# Shaping a nanobody against a DUF6894 protein

An arginine projects from a helix of our target, the DUF6894 domain-containing protein of Methylobacterium durans. It offers a binder both a charged tip and a hydrocarbon stem, amid hydrophobic and acidic neighbors.

Target sequence: MKTPRYFIDLHDGSGLLRDDEGFELPDEEAARGKLTSILGRVAREFLPDTDQQVFTAAVRDQTGKVILRARLSLEVERTN

Starting nanobody: DVQLVESGGGLVQPGGSLRLSCAASGDFSHILSMGWYRQAPGKQRELVATILITSSTKYADSVKGRFTISRDNAKNTVYLQMNSLRPEDTAVYYCNADNIGPPSGDEDYWGQGTLVTVSS

Co-folded model of the target and the binder:
């Protein structure tokens, strides 16, 4: 087995998940896709009930190095 | 393949308490969220509570202050503590899990439901 393993940490303002299990993914592009998929699914579940939210996530490689970071934020402004 | 097994439903008097459990088993890697929905006869299924893997929680307004969701990530199990139960809480309660699986296996899973009846 030669598939790299990537670890995806998530922070949502209330807590931090450190991913100790990881995902077997073929390359950084696949890891980026998994990162954005996780952010999208989290946003879908929680954004409908908030006017302001920030989610951040990071991909770590097997050496523990953070190789990608992403931020997804929502701000809803009420206007008259 | 992921299975959700619910337990803890039953008949209880108004003002009583019940604790529901839902355990996930099968071929999965990460459960991103778990939660509870309910459906009373003739009504649409509605969200009761959900908990993210980060421990962030969300509740329906109708249950805030009475119900508490919690999660044991090591066991992939979610719990719903239901206090101060009312007749309008009577419904079939469904467990839900949003699984981030192997590269080809991201799926939303549902249990078969457990009946909660609140009546004197």
């Amino acid at each position: 087995m030669k598939t790299p393993r990537y670890f995806i940490d998530l922070h949502d303002g209330s807590g931090l998940l450190r991913d100790d299990e990881g995902f077997e993914l073929p390359d950084e592009e696949a890891a980026r896709g998994k990162l954005t998929s996780i952010l999208g699914r989290v946003a879908r579940e929680f954004l409908p009930d908030t006017d302001q939210q920030v989610f951040t996530a990071a991909v770590r490689d097997q050496t523990g190095k953070v190789i990608l970071r992403a931020r997804l934020s929502l701000e809803v402004e009420r206007t008259n | 393949d992921v299975q959700l097994v619910e337990s803890g439903g039953g008949l209880v008097q108004p003002g009583g308490s019940l604790r529901l459990s839902c355990a996930a088993s099968g071929d999965f890697s990460h459960i991103l969220s778990m939660g509870w929905y309910r459906q009373a006869p003739g009504k649409q299924r509605e969200l009761v509570a959900t908990i993210l893997i980060t421990s962030s929680t969300k509740y329906a307004d109708s249950v805030k202050g009475r119900f508490t969701i919690s999660r044991d990530n090591a066991k992939n199990t979610v719990y719903l503590q239901m206090n101060s139960l009312r007749p309008e809480d009577t419904a079939v309660y469904y467990c839900n899990a949003d699984n981030i699986g192997p590269p080809s296996g991201d799926e939303d899973y549902w249990g078969q439901g457990t009946l909660v009846t609140v009546s004197s």

Every structure here, like every gain, loss or lack of change, is computed rather than measured. Residues are numbered sequentially along each chain, not by an antibody convention. Each trial modifies the template, the best design so far, and is judged against it.

## CDR2 and the tip of CDR3

Changing binder serine 56 to valine is predicted to be neutral. Hydrogen bonds to target Asp12 and Ser14 give way to packing against Asp12 and Phe46, apparently an even trade. The template keeps serine.

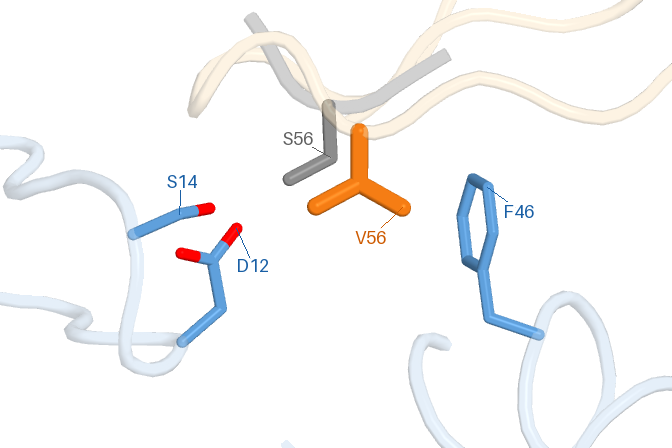
Serine 56 (gray) to valine (orange), with target Asp12, Ser14 and Phe46 (blue). The close-ups each come from a single predicted structure, whose polar contacts are dashed; a bond that most other predictions lack is treated as absent in the text.

With binder glycine 101 to aspartate, computed binding goes down. Glycine only grazes target Phe23 and Lys34, and the variant cannot be placed reliably, so contacts offer no explanation.

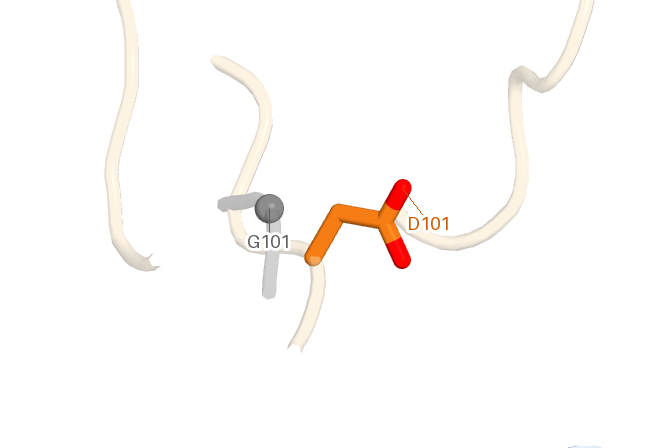
Glycine 101 to aspartate, with no target residue near enough to draw.

Binder threonine 50 to histidine leaves predicted binding essentially unchanged. Both residues hydrogen-bond to target Glu45, which may make them interchangeable here. Threonine stays.

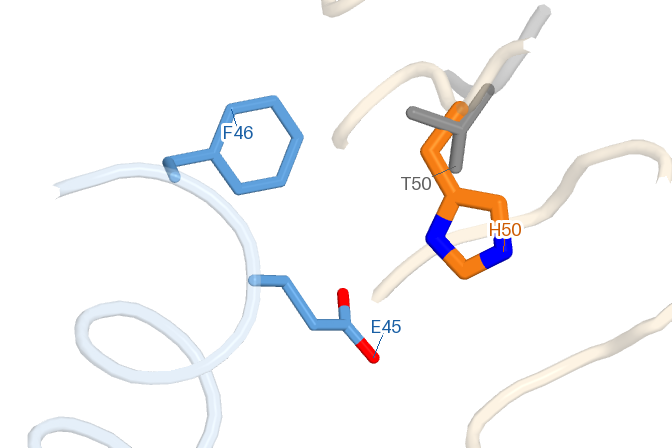
Threonine 50 to histidine, beside target Glu45 and Phe46.

Binder glycine 101 to histidine is predicted to be deleterious. Again the modelled arrangement is uncertain. Two chemically different replacements now fare poorly, suggesting a constraint of size or loop shape.

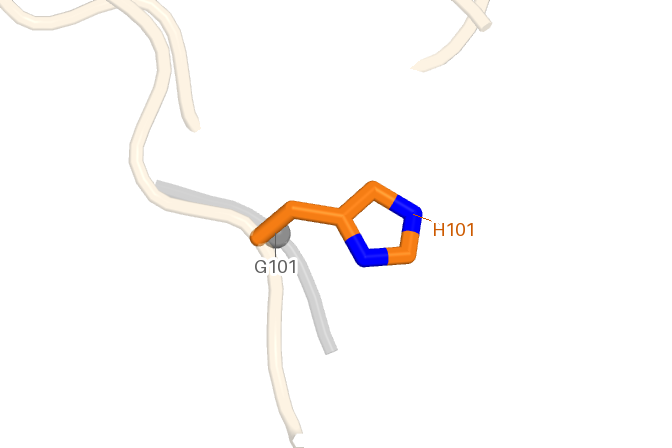
Glycine 101 to histidine, with no target residue in drawing range.

## Around target Glu45 and Phe46

The next trial pairs binder serine 33 to isoleucine with lysine 58 to arginine, and predicted binding is improved. Position 33 exchanges a hydrogen bond to target Glu45 for packing against Glu45 and Phe46. Arginine preserves lysine's hydrogen bond to the target's Glu45 backbone, salt bridge to Asp49 and contact with Phe46, while also reaching Pro48. Fuller burial of the aromatic ring may help, but neither substitution can be credited alone. Both enter the template.

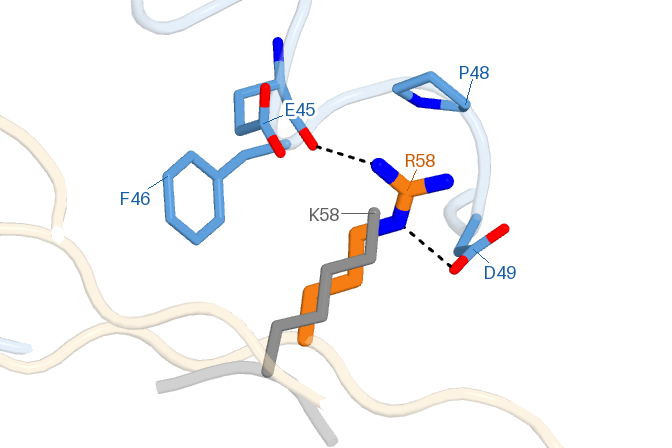
Lysine 58 to arginine, with target Glu45, Phe46, Pro48 and Asp49.

## Along the target helix

Computed binding goes up with binder proline 102 to glycine. Proline merely brushes target Phe23, whereas glycine makes a backbone hydrogen bond to target Lys34. Removing the ring plausibly frees the loop to form this bond. Elsewhere, binder Thr50 gains contact with target Phe46, while binder Leu32 loses target Val42. Glycine is carried forward.

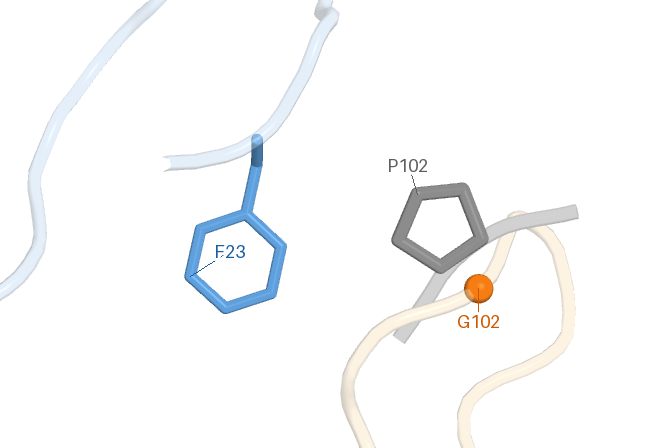
Proline 102 to glycine, near target Phe23.

Binder leucine 52 to arginine is predicted to be strongly deleterious. Leucine nestles among target Leu10, Val42 and Phe46. The variant has no dependable structure, but burying a charge in this hydrophobic patch would probably be costly.

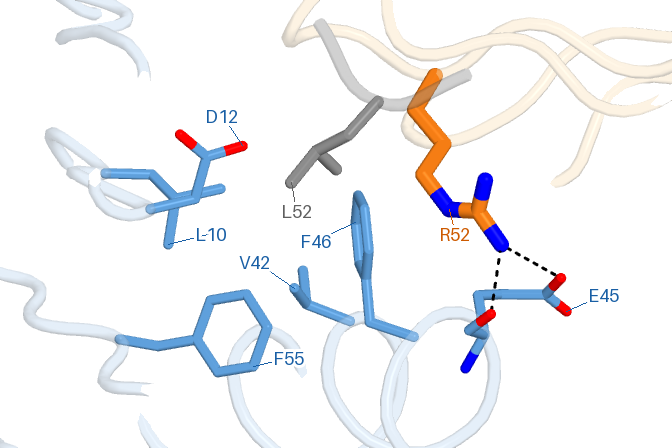
Leucine 52 to arginine, among target residues including Leu10, Val42 and Phe46.

For binder aspartate 98 to valine, predicted binding is greatly improved. The salt bridge to target Arg41 disappears, but packing against that arginine persists. Binder Leu32 recovers target Val42, and binder Ile100 gains contact with target Phe23 and a backbone hydrogen bond to Lys34. Valine may suit the arginine's stem while avoiding the cost of stripping water from a carboxylate. It may also relieve repulsion, since the aspartate lies near target Glu45 in the starting design. Valine joins the template.

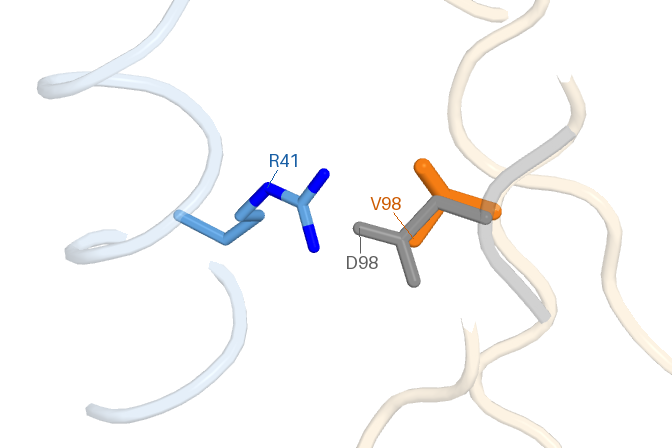
Aspartate 98 to valine, beside target Arg41.

Binder glycine 101 to serine is predicted to be neutral. Serine skims target Phe23, as glycine does, and lightly meets Lys34. A very small side chain seems tolerable but adds little, and glycine remains.

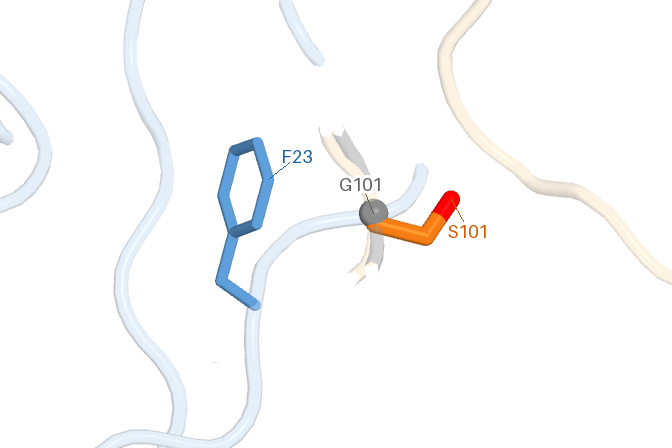
Glycine 101 to serine, near target Phe23.

## Where the target's strands meet its helix

Computed binding falls sharply with binder leucine 52 to alanine. In this template, leucine touches target Leu10, Val42, Phe46 and Phe55; alanine reaches only Phe46. A methyl group probably leaves the patch underfilled, so being nonpolar is not enough.

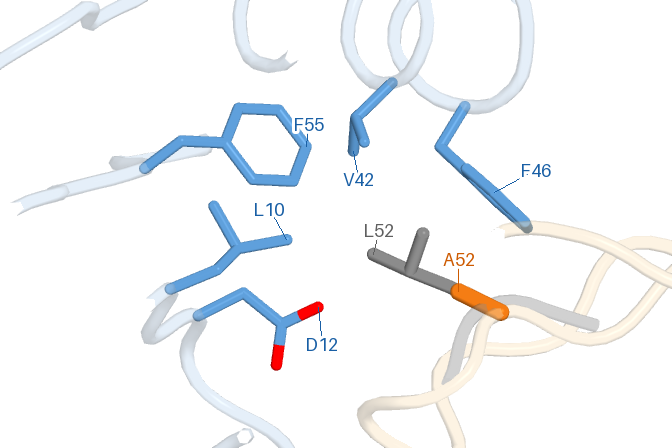
Leucine 52 to alanine, with target Leu10, Asp12, Val42, Phe46 and Phe55.

Binder isoleucine 53 to valine is predicted to be beneficial. Both side chains rest against target Leu17, on a strand, so the contacts do not explain why the shorter one fares better. The template takes valine.

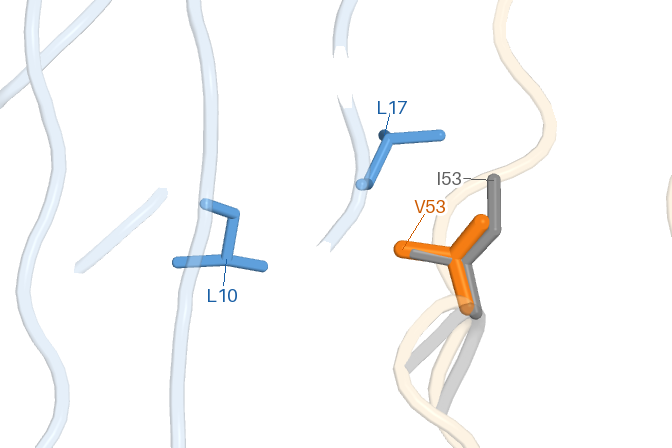
Isoleucine 53 to valine, beside target Leu10 and Leu17.

## CDR3 from target Lys34 to Arg41

Combining binder valine 53 to leucine with aspartate 106 to leucine reduces predicted binding. Position 53 still meets target Leu17, while position 106 trades its salt bridge to target Arg41 for packing against Ser37 and Arg41. Binder Leu52 also loses target Phe55, and binder Ser56 its hydrogen bond to target Ser14. Either the lost charge pair or a disturbed CDR2 could be responsible. Neither substitution is kept.

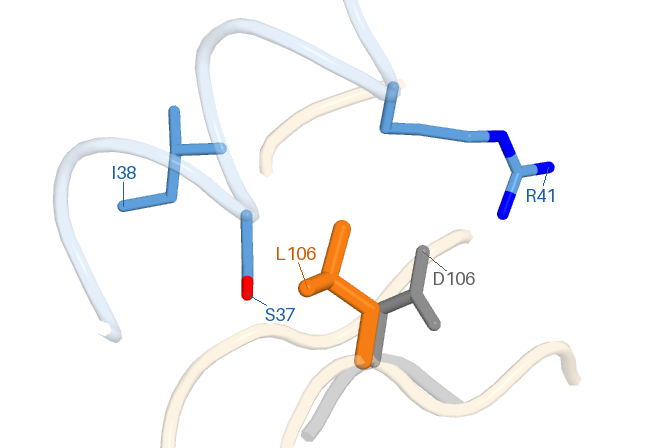
Aspartate 106 to leucine, with target Ser37, Ile38 and Arg41.

Binder isoleucine 100 to threonine, together with aspartate 106 to glutamate, leaves predicted binding about the same. Threonine retains the backbone hydrogen bond to target Lys34 and contact with Ile38, but loses Phe23. Glutamate hydrogen-bonds to target Ser37 and lies against Arg41 without the salt bridge. Gains and losses may cancel, and the template stands.

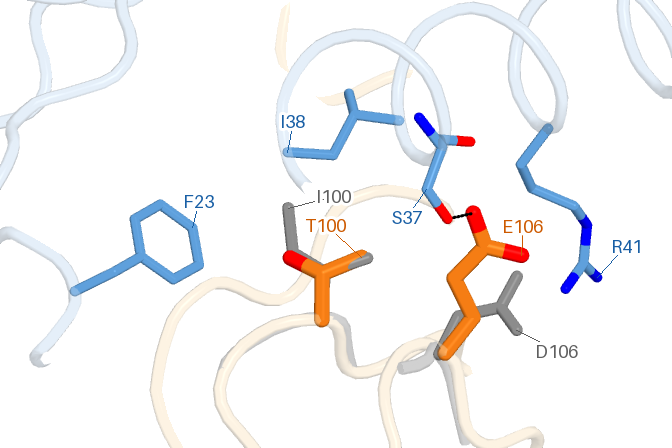
Isoleucine 100 to threonine and aspartate 106 to glutamate, with target Phe23, Ser37, Ile38 and Arg41.

With binder glycine 101 to proline, computed binding goes down. Where glycine only grazes target Phe23, proline's backbone hydrogen-bonds to target Lys34, but binder Ile100 loses its own bond to that lysine. The rigid ring may reshape the loop, consistent with a position that prefers small, adaptable residues.

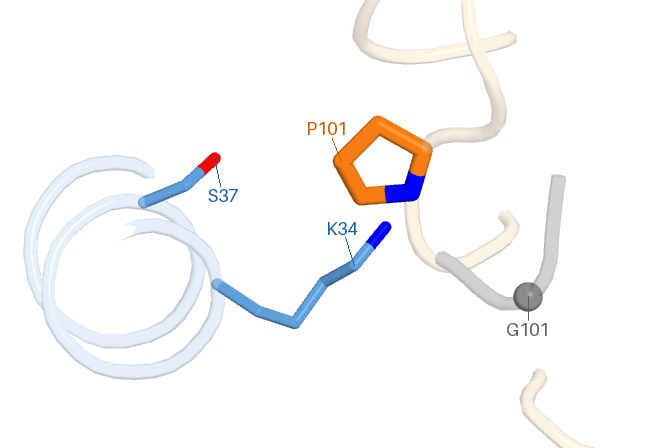
Glycine 101 to proline, with the old binder overlaid on the new pose near target Lys34 and Ser37.

## CDR2 on either side of target Phe46

Binder arginine 58 to serine is predicted to be highly deleterious. The salt bridge to target Asp49 and hydrogen bond to the Glu45 backbone are lost. Serine touches target Phe46 and bonds to the Leu47 backbone, and binder Lys64 takes over Asp49, yet these apparently cannot replace a long, positive side chain at 58.

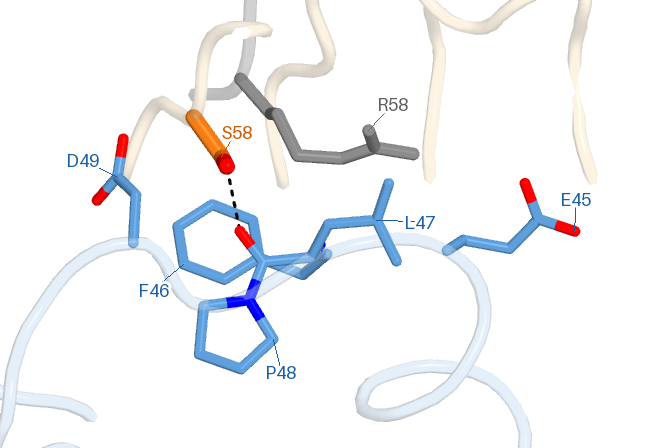
Arginine 58 to serine, with target Glu45, Phe46, Leu47, Pro48 and Asp49.

Predicted binding is greatly reduced by binder leucine 52 to threonine. Like alanine, threonine keeps target Phe46 but loses Leu10, Val42 and Phe55. It is probably too short and too polar for this patch, and leucine stays.

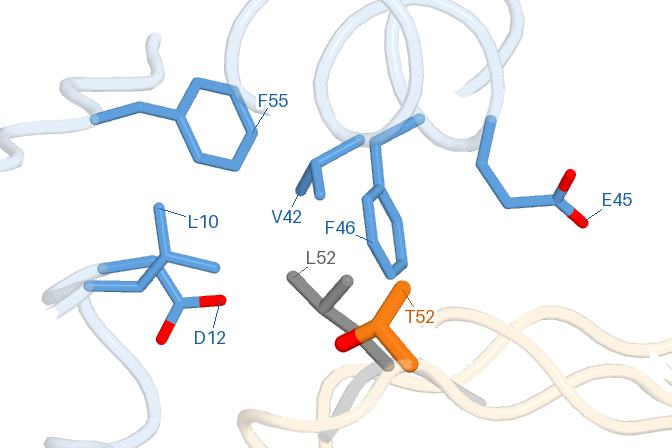
Leucine 52 to threonine, among target residues including Leu10, Val42, Phe46 and Phe55.

## The interface as a whole

The best design carries serine 33 to isoleucine, isoleucine 53 to valine, lysine 58 to arginine, aspartate 98 to valine and proline 102 to glycine. Its predicted binding is far better than the starting nanobody's, and its interface is modelled with confidence.

Final sequence: DVQLVESGGGLVQPGGSLRLSCAASGDFSHILIMGWYRQAPGKQRELVATILVTSSTRYADSVKGRFTISRDNAKNTVYLQMNSLRPEDTAVYYCNAVNIGGPSGDEDYWGQGTLVTVSS

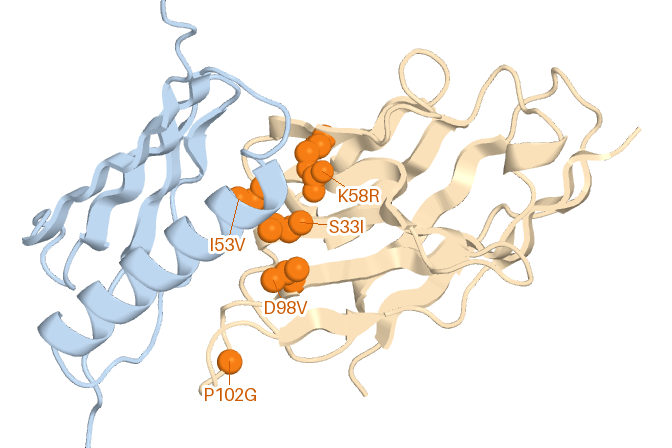
The final complex, with the target pale blue, the binder pale orange and the changed side chains as orange spheres.

The predictions favor a hydrophobic center: binder Leu52 filling the patch of target Leu10, Val42, Phe46 and Phe55, with binder Val53 against target Leu17. They also favor a long, positive residue at binder position 58, reaching target Asp49 and the Glu45 backbone. Arginine there and isoleucine at 33, beside target Phe46, show their advantage over the starting residues as a pair; neither is tested alone.

Around target Arg41, the preferred arrangement is nonpolar binder Val98 alongside it, with binder Asp106 and Asp108 pairing its charge. Glycines at binder positions 101 and 102 appear to let the CDR3 backbone engage target Lys34, while positions 50 and 56 tolerate the alternatives tried. The predictions argue against short or charged residues at binder position 52, serine at 58, aspartate at 98, and bulk or rigidity at 101.